Biochemist: The target is dihydrodipicolinate reductase from Rhodobacterales, possibly one domain of it: MSDKLIWQRINNVGMFCEQITGKHLTSGGLEFVIYPDGRISGTADGQKFSGSWVWRDGFFCRKAELEGKDLGVDCEVIEISNDQMRYTRDKGMGDSAVVEIGKSVPG

The starting nanobody, numbered sequentially along its chain, is: QVQLVESGGGLVQAGGSLRLSCAASGFDISYWTMAWYRQAPGKEREWVAAINPDGSSTKYADSVKGRFTISRDNAKNTVYLQMNSLKPEDTAVYYCYVNRFYDYWGQGTQVTVSA

Modelled complex:
């Protein structure tokens, strides 16, 4: 039985840090980590991906850059199913995307 | 290198059908919402349809509901737009689109619907 069809929303920062922060997140060309101290770093198609985040009103709100190009600010609904995270842009009204949740990063 | 390449456009009489394809390379579409937009001459680019990563949810602009169907074949890394009951007002360049980190657009395929 696949549990990937059952998505549970992460509603608070404590749960987000427990389930998501400090782990490798990947989606076939995107490799990044969301750190508990508010940083985001990784690579997207071989280019440096970086940013910052805060948890606000039940949303993951982030500002990001790709090779220094501003990708803007967005607040997203975060959901989890087994080893996957789904994020839905524009406070849940926008596009969704999925990443695989991997192992915790060292140190 | 990310590429989106549309095909299947052409000239068709009103009431006819066309099927557009968008072949993606350089990334795996199975992780991303994919969409179609279109742009008629002298107008802004407008959203047409979107399909979520596993294909379980589709959305359509009101002007195309019931006539257009978006679908995806993740194994072939391809998205489709089936366009039925075409009208002259559907005449436009049709673009495949994904918002991964920023907007990625195909080069477009021309659809021309004659009266």
């Amino acid at each position: 039985m696949s549990d990937k069809l059952i998505w549970q929303r992460i509603n608070n920062v404590g749960m987000f840090c427990e389930q998501i922060t400090g782990k490798h997140l990947t989606s076939g060309g995107l490799e990044f980590v969301i750190y508990p101290d508010g940083r985001i770093s990784g690579t997207a198609d071989g280019q440096k991906f970086s940013g910052s985040w805060v948890w606000r009103d039940g949303f993951f709100c982030r500002k990001a850059e790709l090779e220094g190009k501003d990708l803007g600010v967005d607040c997203e609904v975060i959901e989890i199913s087994n080893d996957q995270m789904r994020y839905t842009r524009d406070k849940g009204m926008g596009d969704s995307a999925v990443v695989e949740i991997g192992k915790s990063v060292p140190g | 290198q990310v590429q989106l390449v549309e095909s299947g456009g052409g000239l068709v009489q009103a009431g006819g059908s066309l099927r557009l394809s968008c072949a993606a390379s350089g990334f795996d579409i199975s992780y991303w919402t994919m969409a179609w937009y279109r742009q008629a001459p002298g107008k802004e680019r407008e959203w047409v349809a979107a399909i979520n990563p596993d294909g379980s949810s589709t959305k359509y602009a009101d002007s195309v509901k019931g006539r257009f169907t978006i679908s995806r074949d993740n194994a072939k890394n391809t998205v489709y737009l089936q366009m039925n009951s075409l009208k002259p007002e559907d005449t436009a360049v049709y673009y495949c689109y994904v918002n991964r980190f920023y907007d990625y657009w195909g080069q477009g395929t021309q659809v021309t619907v004659s009266a």

Structural biologist: All structures and effects on binding here are model predictions, with no assay behind them.

Biochemist: What does F27N+Y104H do?

Structural biologist: The binder's Phe27, in CDR1, has no steady target contact, and Tyr104, in CDR3, only grazes the target's Asp45. Predicted binding is weaker. No reliable pose emerges, and the contacts don't explain why.

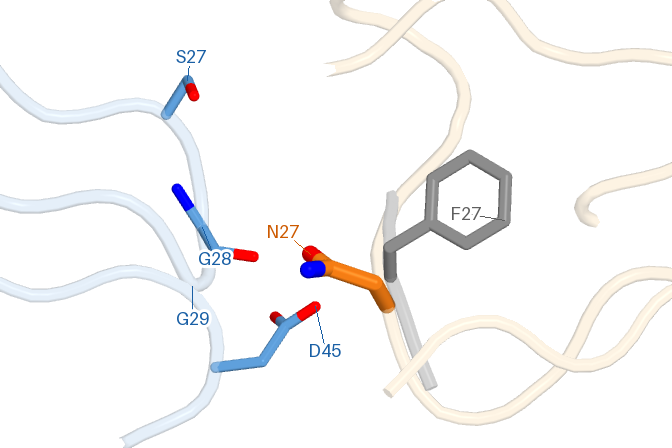
F27N overlaid on the parent pose near Ser27, Gly28 and Asp45, with the old side chain gray, the new one orange and target residues blue. Each close-up shows one of several predicted models, with close polar atoms joined by dashes; some don't hold up in repeat predictions, and the text doesn't count them.

Biochemist: And T33P+R100G?

Structural biologist: The binder's Thr33, in CDR1, rests against the target's Asp95 and hydrogen-bonds to Ser96, including backbone to backbone. Its Arg100, in CDR3, forms a salt bridge with Asp45 and a backbone hydrogen bond to Arg89. Computed binding drops sharply, leaving no dependable pose. Proline lacks a backbone NH and glycine cannot form a salt bridge, so either could be responsible.

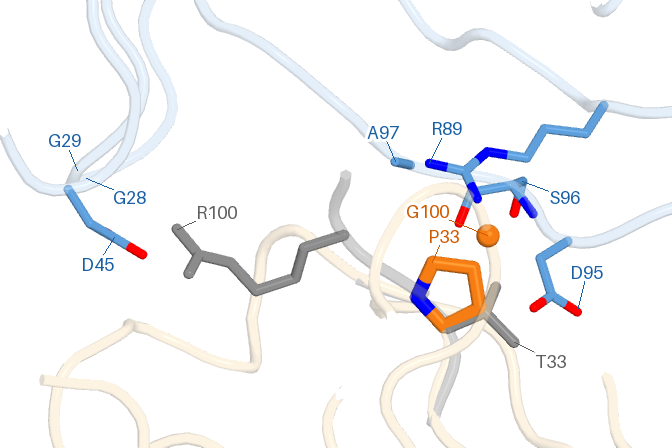
T33P+R100G overlaid on the parent pose, with target Asp45, Arg89 and Ser96.

Biochemist: How does T33E+P53H fare?

Structural biologist: Thr33 holds the target's Ser96, while the binder's Pro53, in CDR2, lies against target Ala97 and Val98. Predicted binding is stronger, and this becomes the parent sequence. Glu33 keeps the bonds to Ser96 despite sitting near the like-charged Asp95, and His53 touches Val98. The binder's Asn99 gains contact with Asp95 but loses a hydrogen bond to Arg89. The contacts don't show which edit helps.

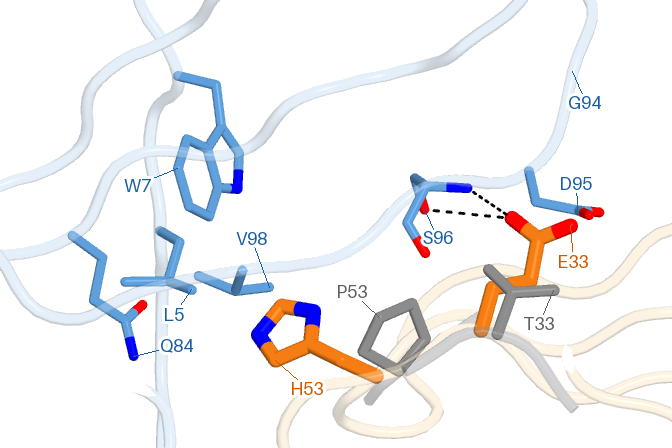
T33E+P53H with target Asp95, Ser96 and Val98.

Biochemist: What about W32Y alone?

Structural biologist: The binder's Trp32, in CDR1, leans on the target's Ala97. Computed binding goes up, so Tyr32 joins the parent sequence. It touches the same alanine, while Glu33 gives up a hydrogen bond to the Ser96 backbone. A smaller ring with a polar tip may fit better here, though no new contact accounts for the gain.

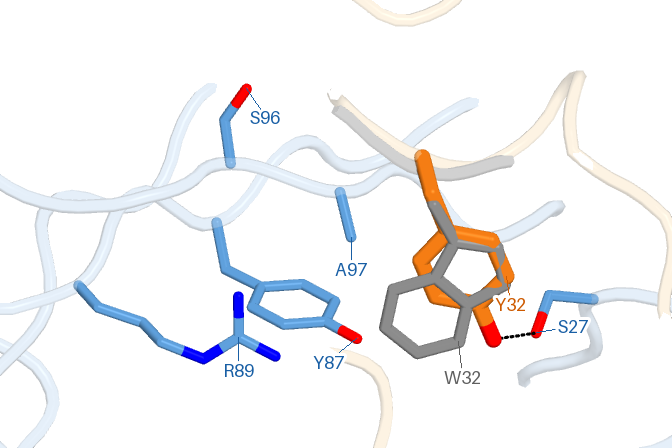
W32Y with target Ser27, Ser96 and Ala97.

Biochemist: What happens with R100N?

Structural biologist: The binder's Arg100 pairs with the target's Asp45 and bonds through its backbone to Arg89. Predicted binding is much weaker. The complex has no trustworthy pose, plausibly because the short, neutral asparagine cannot replace the salt bridge.

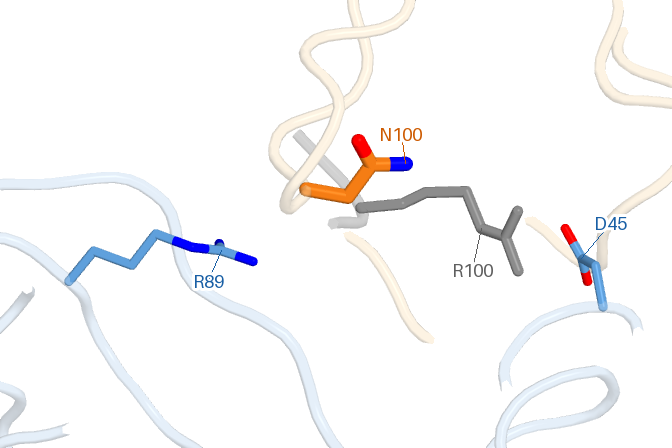
R100N overlaid on the parent pose, with target Asp45 and Arg89.

Biochemist: And R100K?

Structural biologist: The same arginine is replaced, with its links to target Asp45 and Arg89. Computed binding goes down. Lys100 keeps the salt bridge and the binder's Phe101 picks up target Phe49, but both Lys100 and Asn99 lack their backbone bonds to Arg89. Charge alone seems insufficient; arginine's reach and shape may help position the loop.

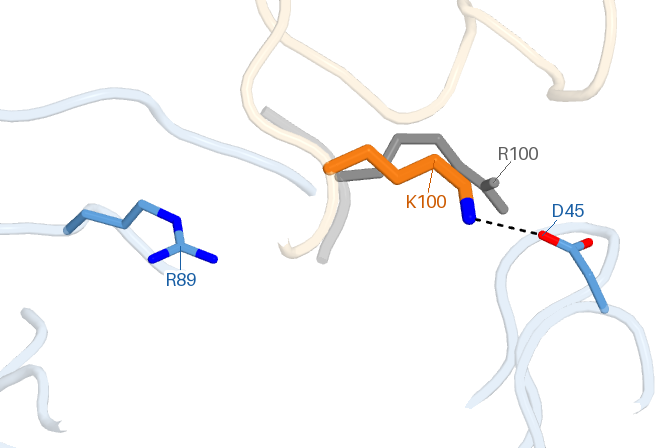
R100K with target Asp45 and Arg89.

Biochemist: Where does Y32F+H53P lead?

Structural biologist: The binder's Tyr32 sits on the target's Ala97, and His53 on Val98. Predicted binding is far weaker. Phe32 and Pro53 keep those partners, and binder Tyr31 and Arg100 gain contacts with Gly28, but binder Tyr97 loses its hydrogen bond to Asp95. The hydroxyl or the histidine may help seat the binder; this trial cannot separate them.

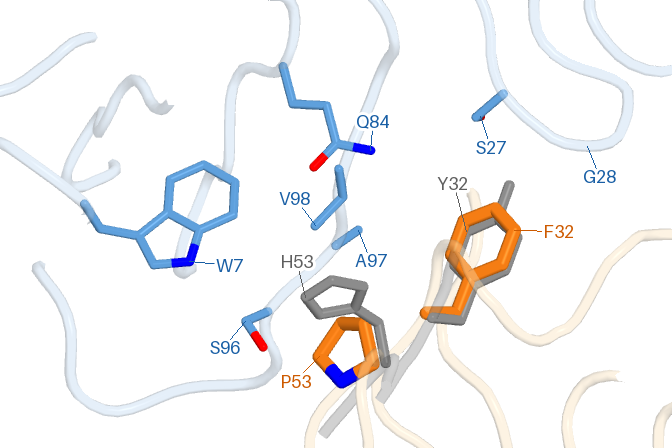
Y32F+H53P with target Gly28, Ala97 and Val98.

Biochemist: What comes of N99E?

Structural biologist: The binder's Asn99, in CDR3, nestles against the target's Arg89 and Asp95, hydrogen-bonding to both, to Arg89 through the backbone. Computed binding falls steeply, and the pose becomes uncertain. Glutamate is longer and would bring a negative charge beside Asp95, which probably outweighs any attraction to Arg89.

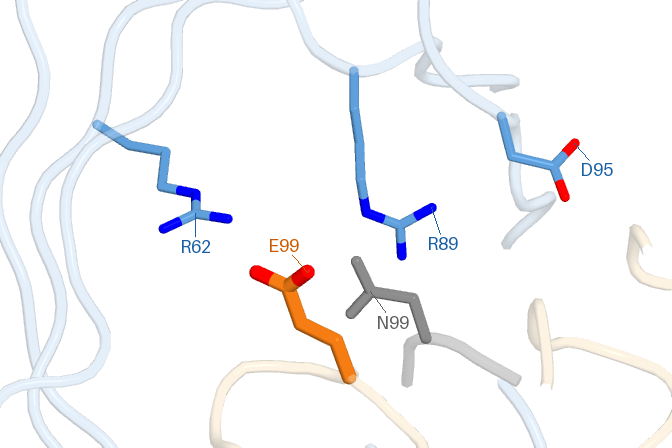
N99E with target Arg62, Arg89 and Asp95.

Biochemist: How about Y31H+H53P?

Structural biologist: The binder's Tyr31, in CDR1, lies against the target's Ser27 and pairs backbone to backbone with Val98, which His53 also touches. Predicted binding is much weaker, with no settled pose. Histidine may cover Ser27 less well, but the return to proline clouds the cause.

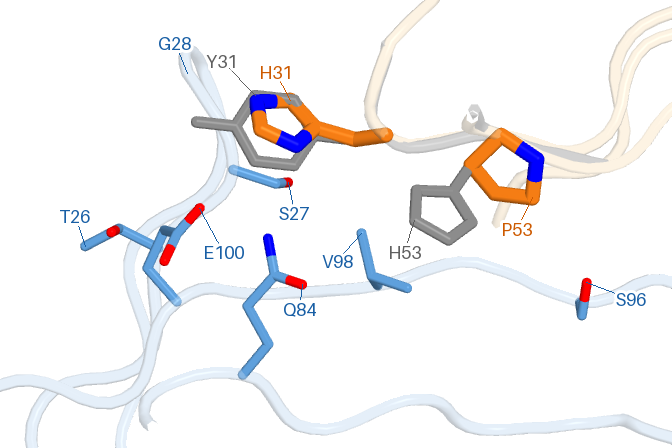
Y31H+H53P overlaid on the parent pose, with target Ser27, Val98 and Glu100.

Biochemist: And Y31W+T58I?

Structural biologist: Tyr31 meets the target's Ser27 and Val98, whereas the binder's Thr58, in CDR2, has no lasting contact. Computed binding goes down a long way. The model cannot place the binder reliably. Tryptophan may be too bulky for the backbone pairing, although Ile58 could also contribute.

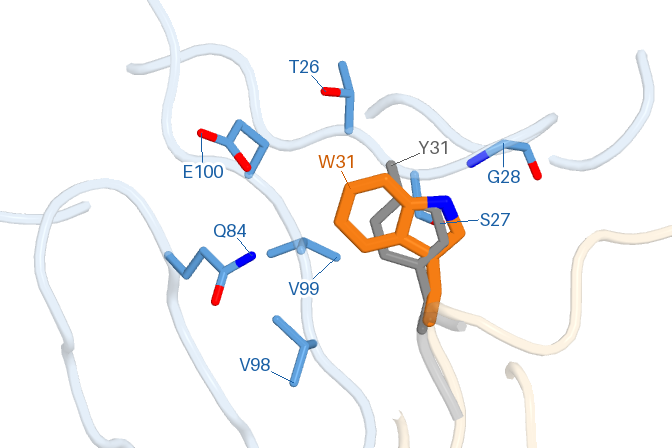
Y31W with target Ser27, Val98 and Glu100.

Biochemist: What does N99M+F101S do?

Structural biologist: Asn99 bonds to the target's Arg89 and Asp95, and the binder's Phe101, in CDR3, fits against Leu30, Ala44 and Leu66. Predicted binding weakens greatly, and no clear pose remains. Methionine lacks asparagine's polar amide and serine cannot cover that hydrophobic patch, so both are plausible causes.

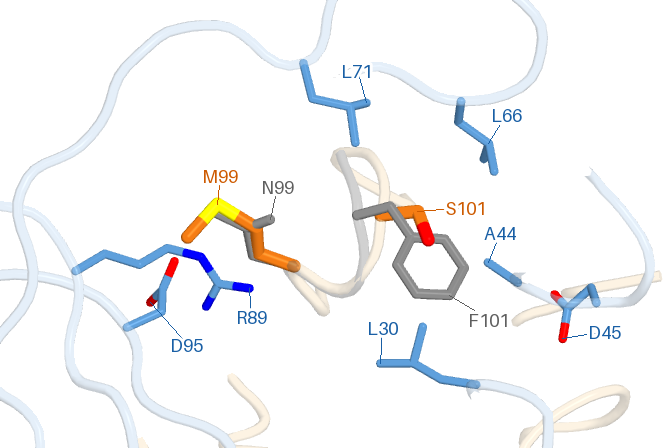
N99M+F101S overlaid on the parent pose, with target Leu30, Ala44, Leu66, Arg89 and Asp95.

Biochemist: What about E33D+S56T?

Structural biologist: The binder's Glu33 bonds to the target's Ser96 beside Asp95; its Ser56, in CDR2, makes no steady contact. Computed binding is essentially unchanged, and the parent sequence stays. Asp33 retains the backbone pairing and Thr56 remains free. Binder Tyr31 and His53 gain hydrogen bonds to target Glu100 and Arg86, while Tyr97 loses its bond to Asp95. These shifts may roughly cancel.

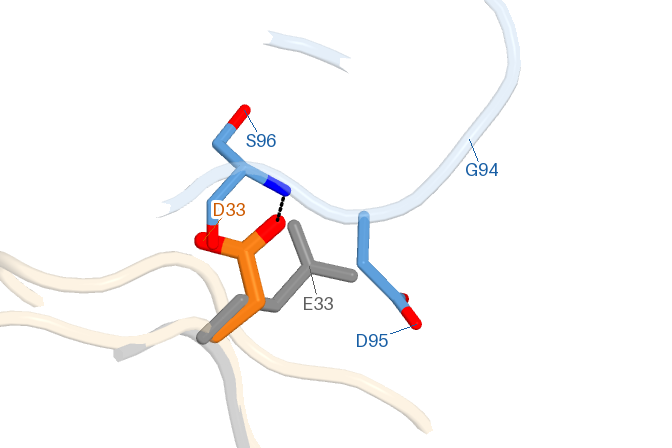
E33D with target Gly94, Asp95 and Ser96.

Biochemist: How does Y31H+E33S turn out?

Structural biologist: These binder residues both pair with one target strand, Tyr31 at Val98 and Glu33 at Ser96. Predicted binding is far weaker, without a credible pose. Serine could in principle keep the backbone bond, as threonine and aspartate do, so I suspect His31, though it isn't isolated.

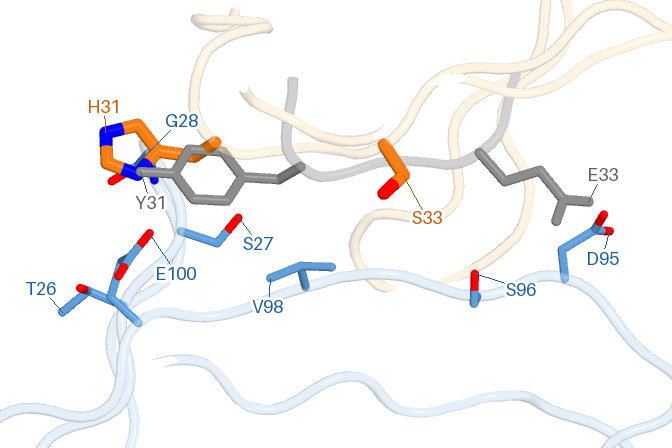
Y31H+E33S with target Ser27, Ser96 and Val98.

Biochemist: And Y31V+Y97H?

Structural biologist: Tyr31 contacts the target's Ser27 and Val98, and the binder's Tyr97, at the base of CDR3, hydrogen-bonds to Asp95. Computed binding plunges. The pose is unresolved, but valine would offer less surface and histidine might not reach Asp95.

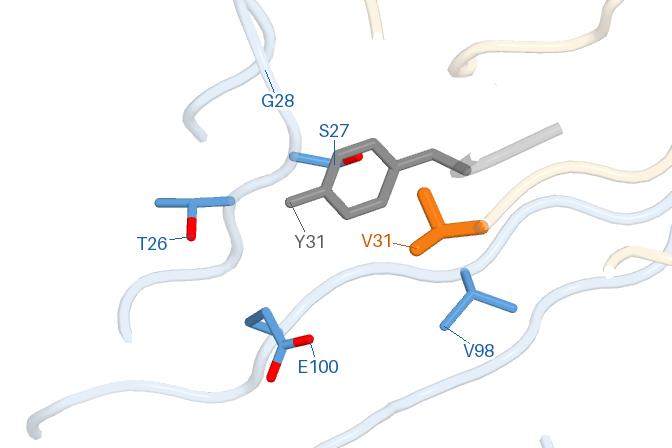
Y31V with target Ser27, Val98 and Glu100.

Biochemist: What happens with S30F+Y31T?

Structural biologist: The binder's Ser30, in CDR1, has no regular partner, while Tyr31 lies on the target's Ser27 and bonds to Val98. Predicted binding is much weaker, with no convincing pose. Histidine, tryptophan, valine and threonine at 31 all accompany large losses, suggesting that tyrosine's size and shape matter, although each comes with a second edit.

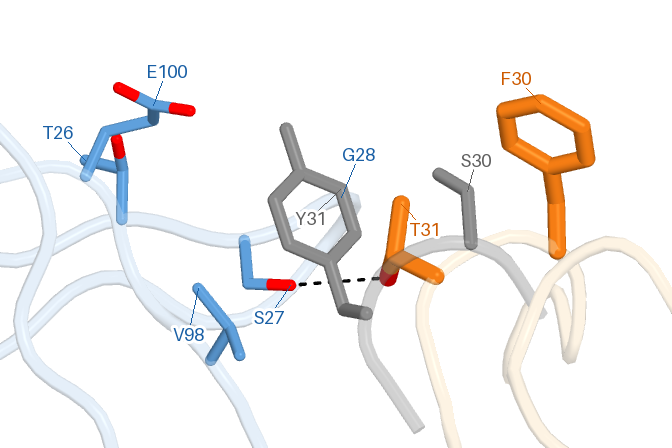
S30F+Y31T with target Ser27, Gly28 and Val98.

Biochemist: What comes of H53V+Y97H?

Structural biologist: The binder's His53 touches the target's Val98, and Tyr97 bonds to Asp95. Computed binding goes down sharply, leaving the pose undefined. Either edit could be responsible. The bond to Asp95 alone is an incomplete explanation, since E33D+S56T loses it at no net cost.

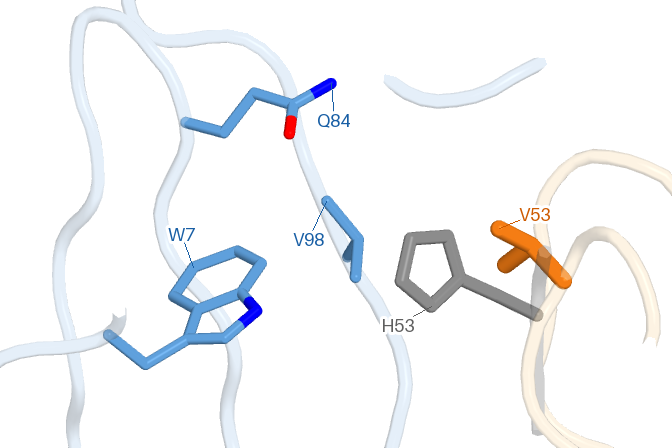
H53V with target Trp7, Gln84 and Val98.

Biochemist: How does F101Y+Y102I fare?

Structural biologist: In the binder's CDR3, Phe101 contacts the target's Leu30, Ala44 and Leu66, and Tyr102 lies along Leu66, Lys69 and Leu71. Predicted binding is stronger, and both edits enter the parent sequence. Tyr101 keeps Ala44 and Leu66, leaves Leu30, and now touches and hydrogen-bonds to Asp45. Ile102 merely brushes Leu71. The new hydroxyl is a plausible source of the gain, but neither edit is tried alone.

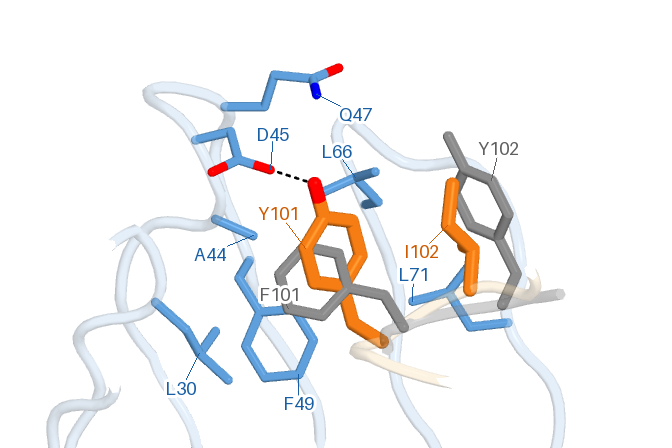
F101Y+Y102I with target Ala44, Asp45, Leu66 and Leu71.

Biochemist: And R100L+Y101F?

Structural biologist: Both binder residues engage the target's Asp45, Arg100 by a salt bridge and Tyr101 by a hydrogen bond. Arg100 also bonds to Arg89, and Tyr101 rests on Ala44 and Leu66. Computed binding drops heavily, with no reliable pose. Neither new side chain can bond to Asp45. Earlier parent sequences accommodate Phe101, so losing arginine is the likelier cause.

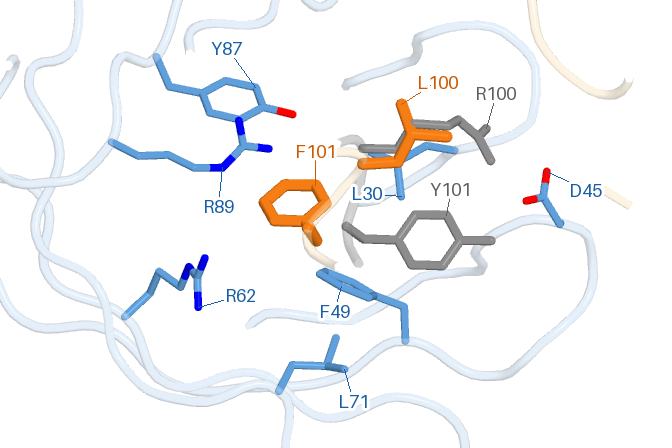
R100L+Y101F overlaid on the parent pose, with target Leu30, Asp45 and Arg89.

Biochemist: Which design is best overall?

Structural biologist: The one carrying W32Y+T33E+P53H+F101Y+Y102I. Its predicted binding is far stronger than the start's, and its modelled interface is confident: QVQLVESGGGLVQAGGSLRLSCAASGFDISYYEMAWYRQAPGKEREWVAAINHDGSSTKYADSVKGRFTISRDNAKNTVYLQMNSLKPEDTAVYYCYVNRYIDYWGQGTQVTVSA

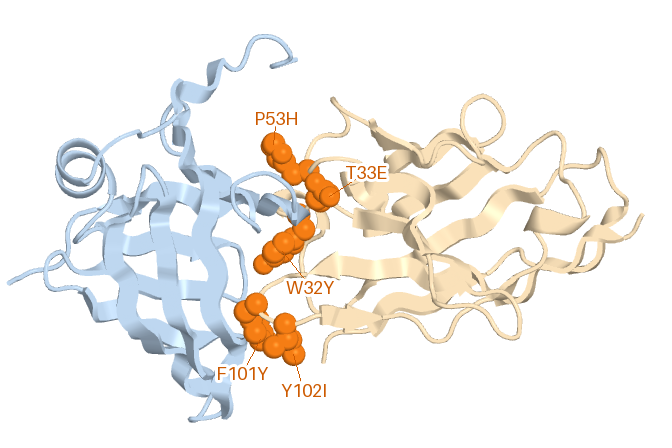
The final complex, with the target pale blue, the binder pale orange and side chains that differ from the start as orange spheres.

Biochemist: So what does this target want from a binder?

Structural biologist: The predictions favor a CDR1 that pairs backbone to backbone with the target's strand, from binder position 31 to Val98 and from 33 to Ser96. They favor tyrosine at 31, against target Ser27 and Glu100, and at 32, which in the final model rests on Ala97 and hydrogen-bonds to Ser27. Position 33 accepts threonine, glutamate or aspartate, and the best designs have histidine at 53, against Val98.

In CDR3, they favor Tyr97 and a small, neutral Asn99 by the target's Asp95, with the backbone at 99 and 100 bonding to Arg89. Arg100 pairs with Asp45, and an aromatic ring at 101 covers Ala44 and Leu66, with tyrosine also reaching Asp45. Position 102 need not be aromatic.

The clearest things to avoid are replacing Arg100, even with lysine, and putting glutamate at 99. On the evidence of paired edits only, the predictions also disfavor proline at 33, serine at 101, and replacing the binder's Tyr31, His53 or Tyr97.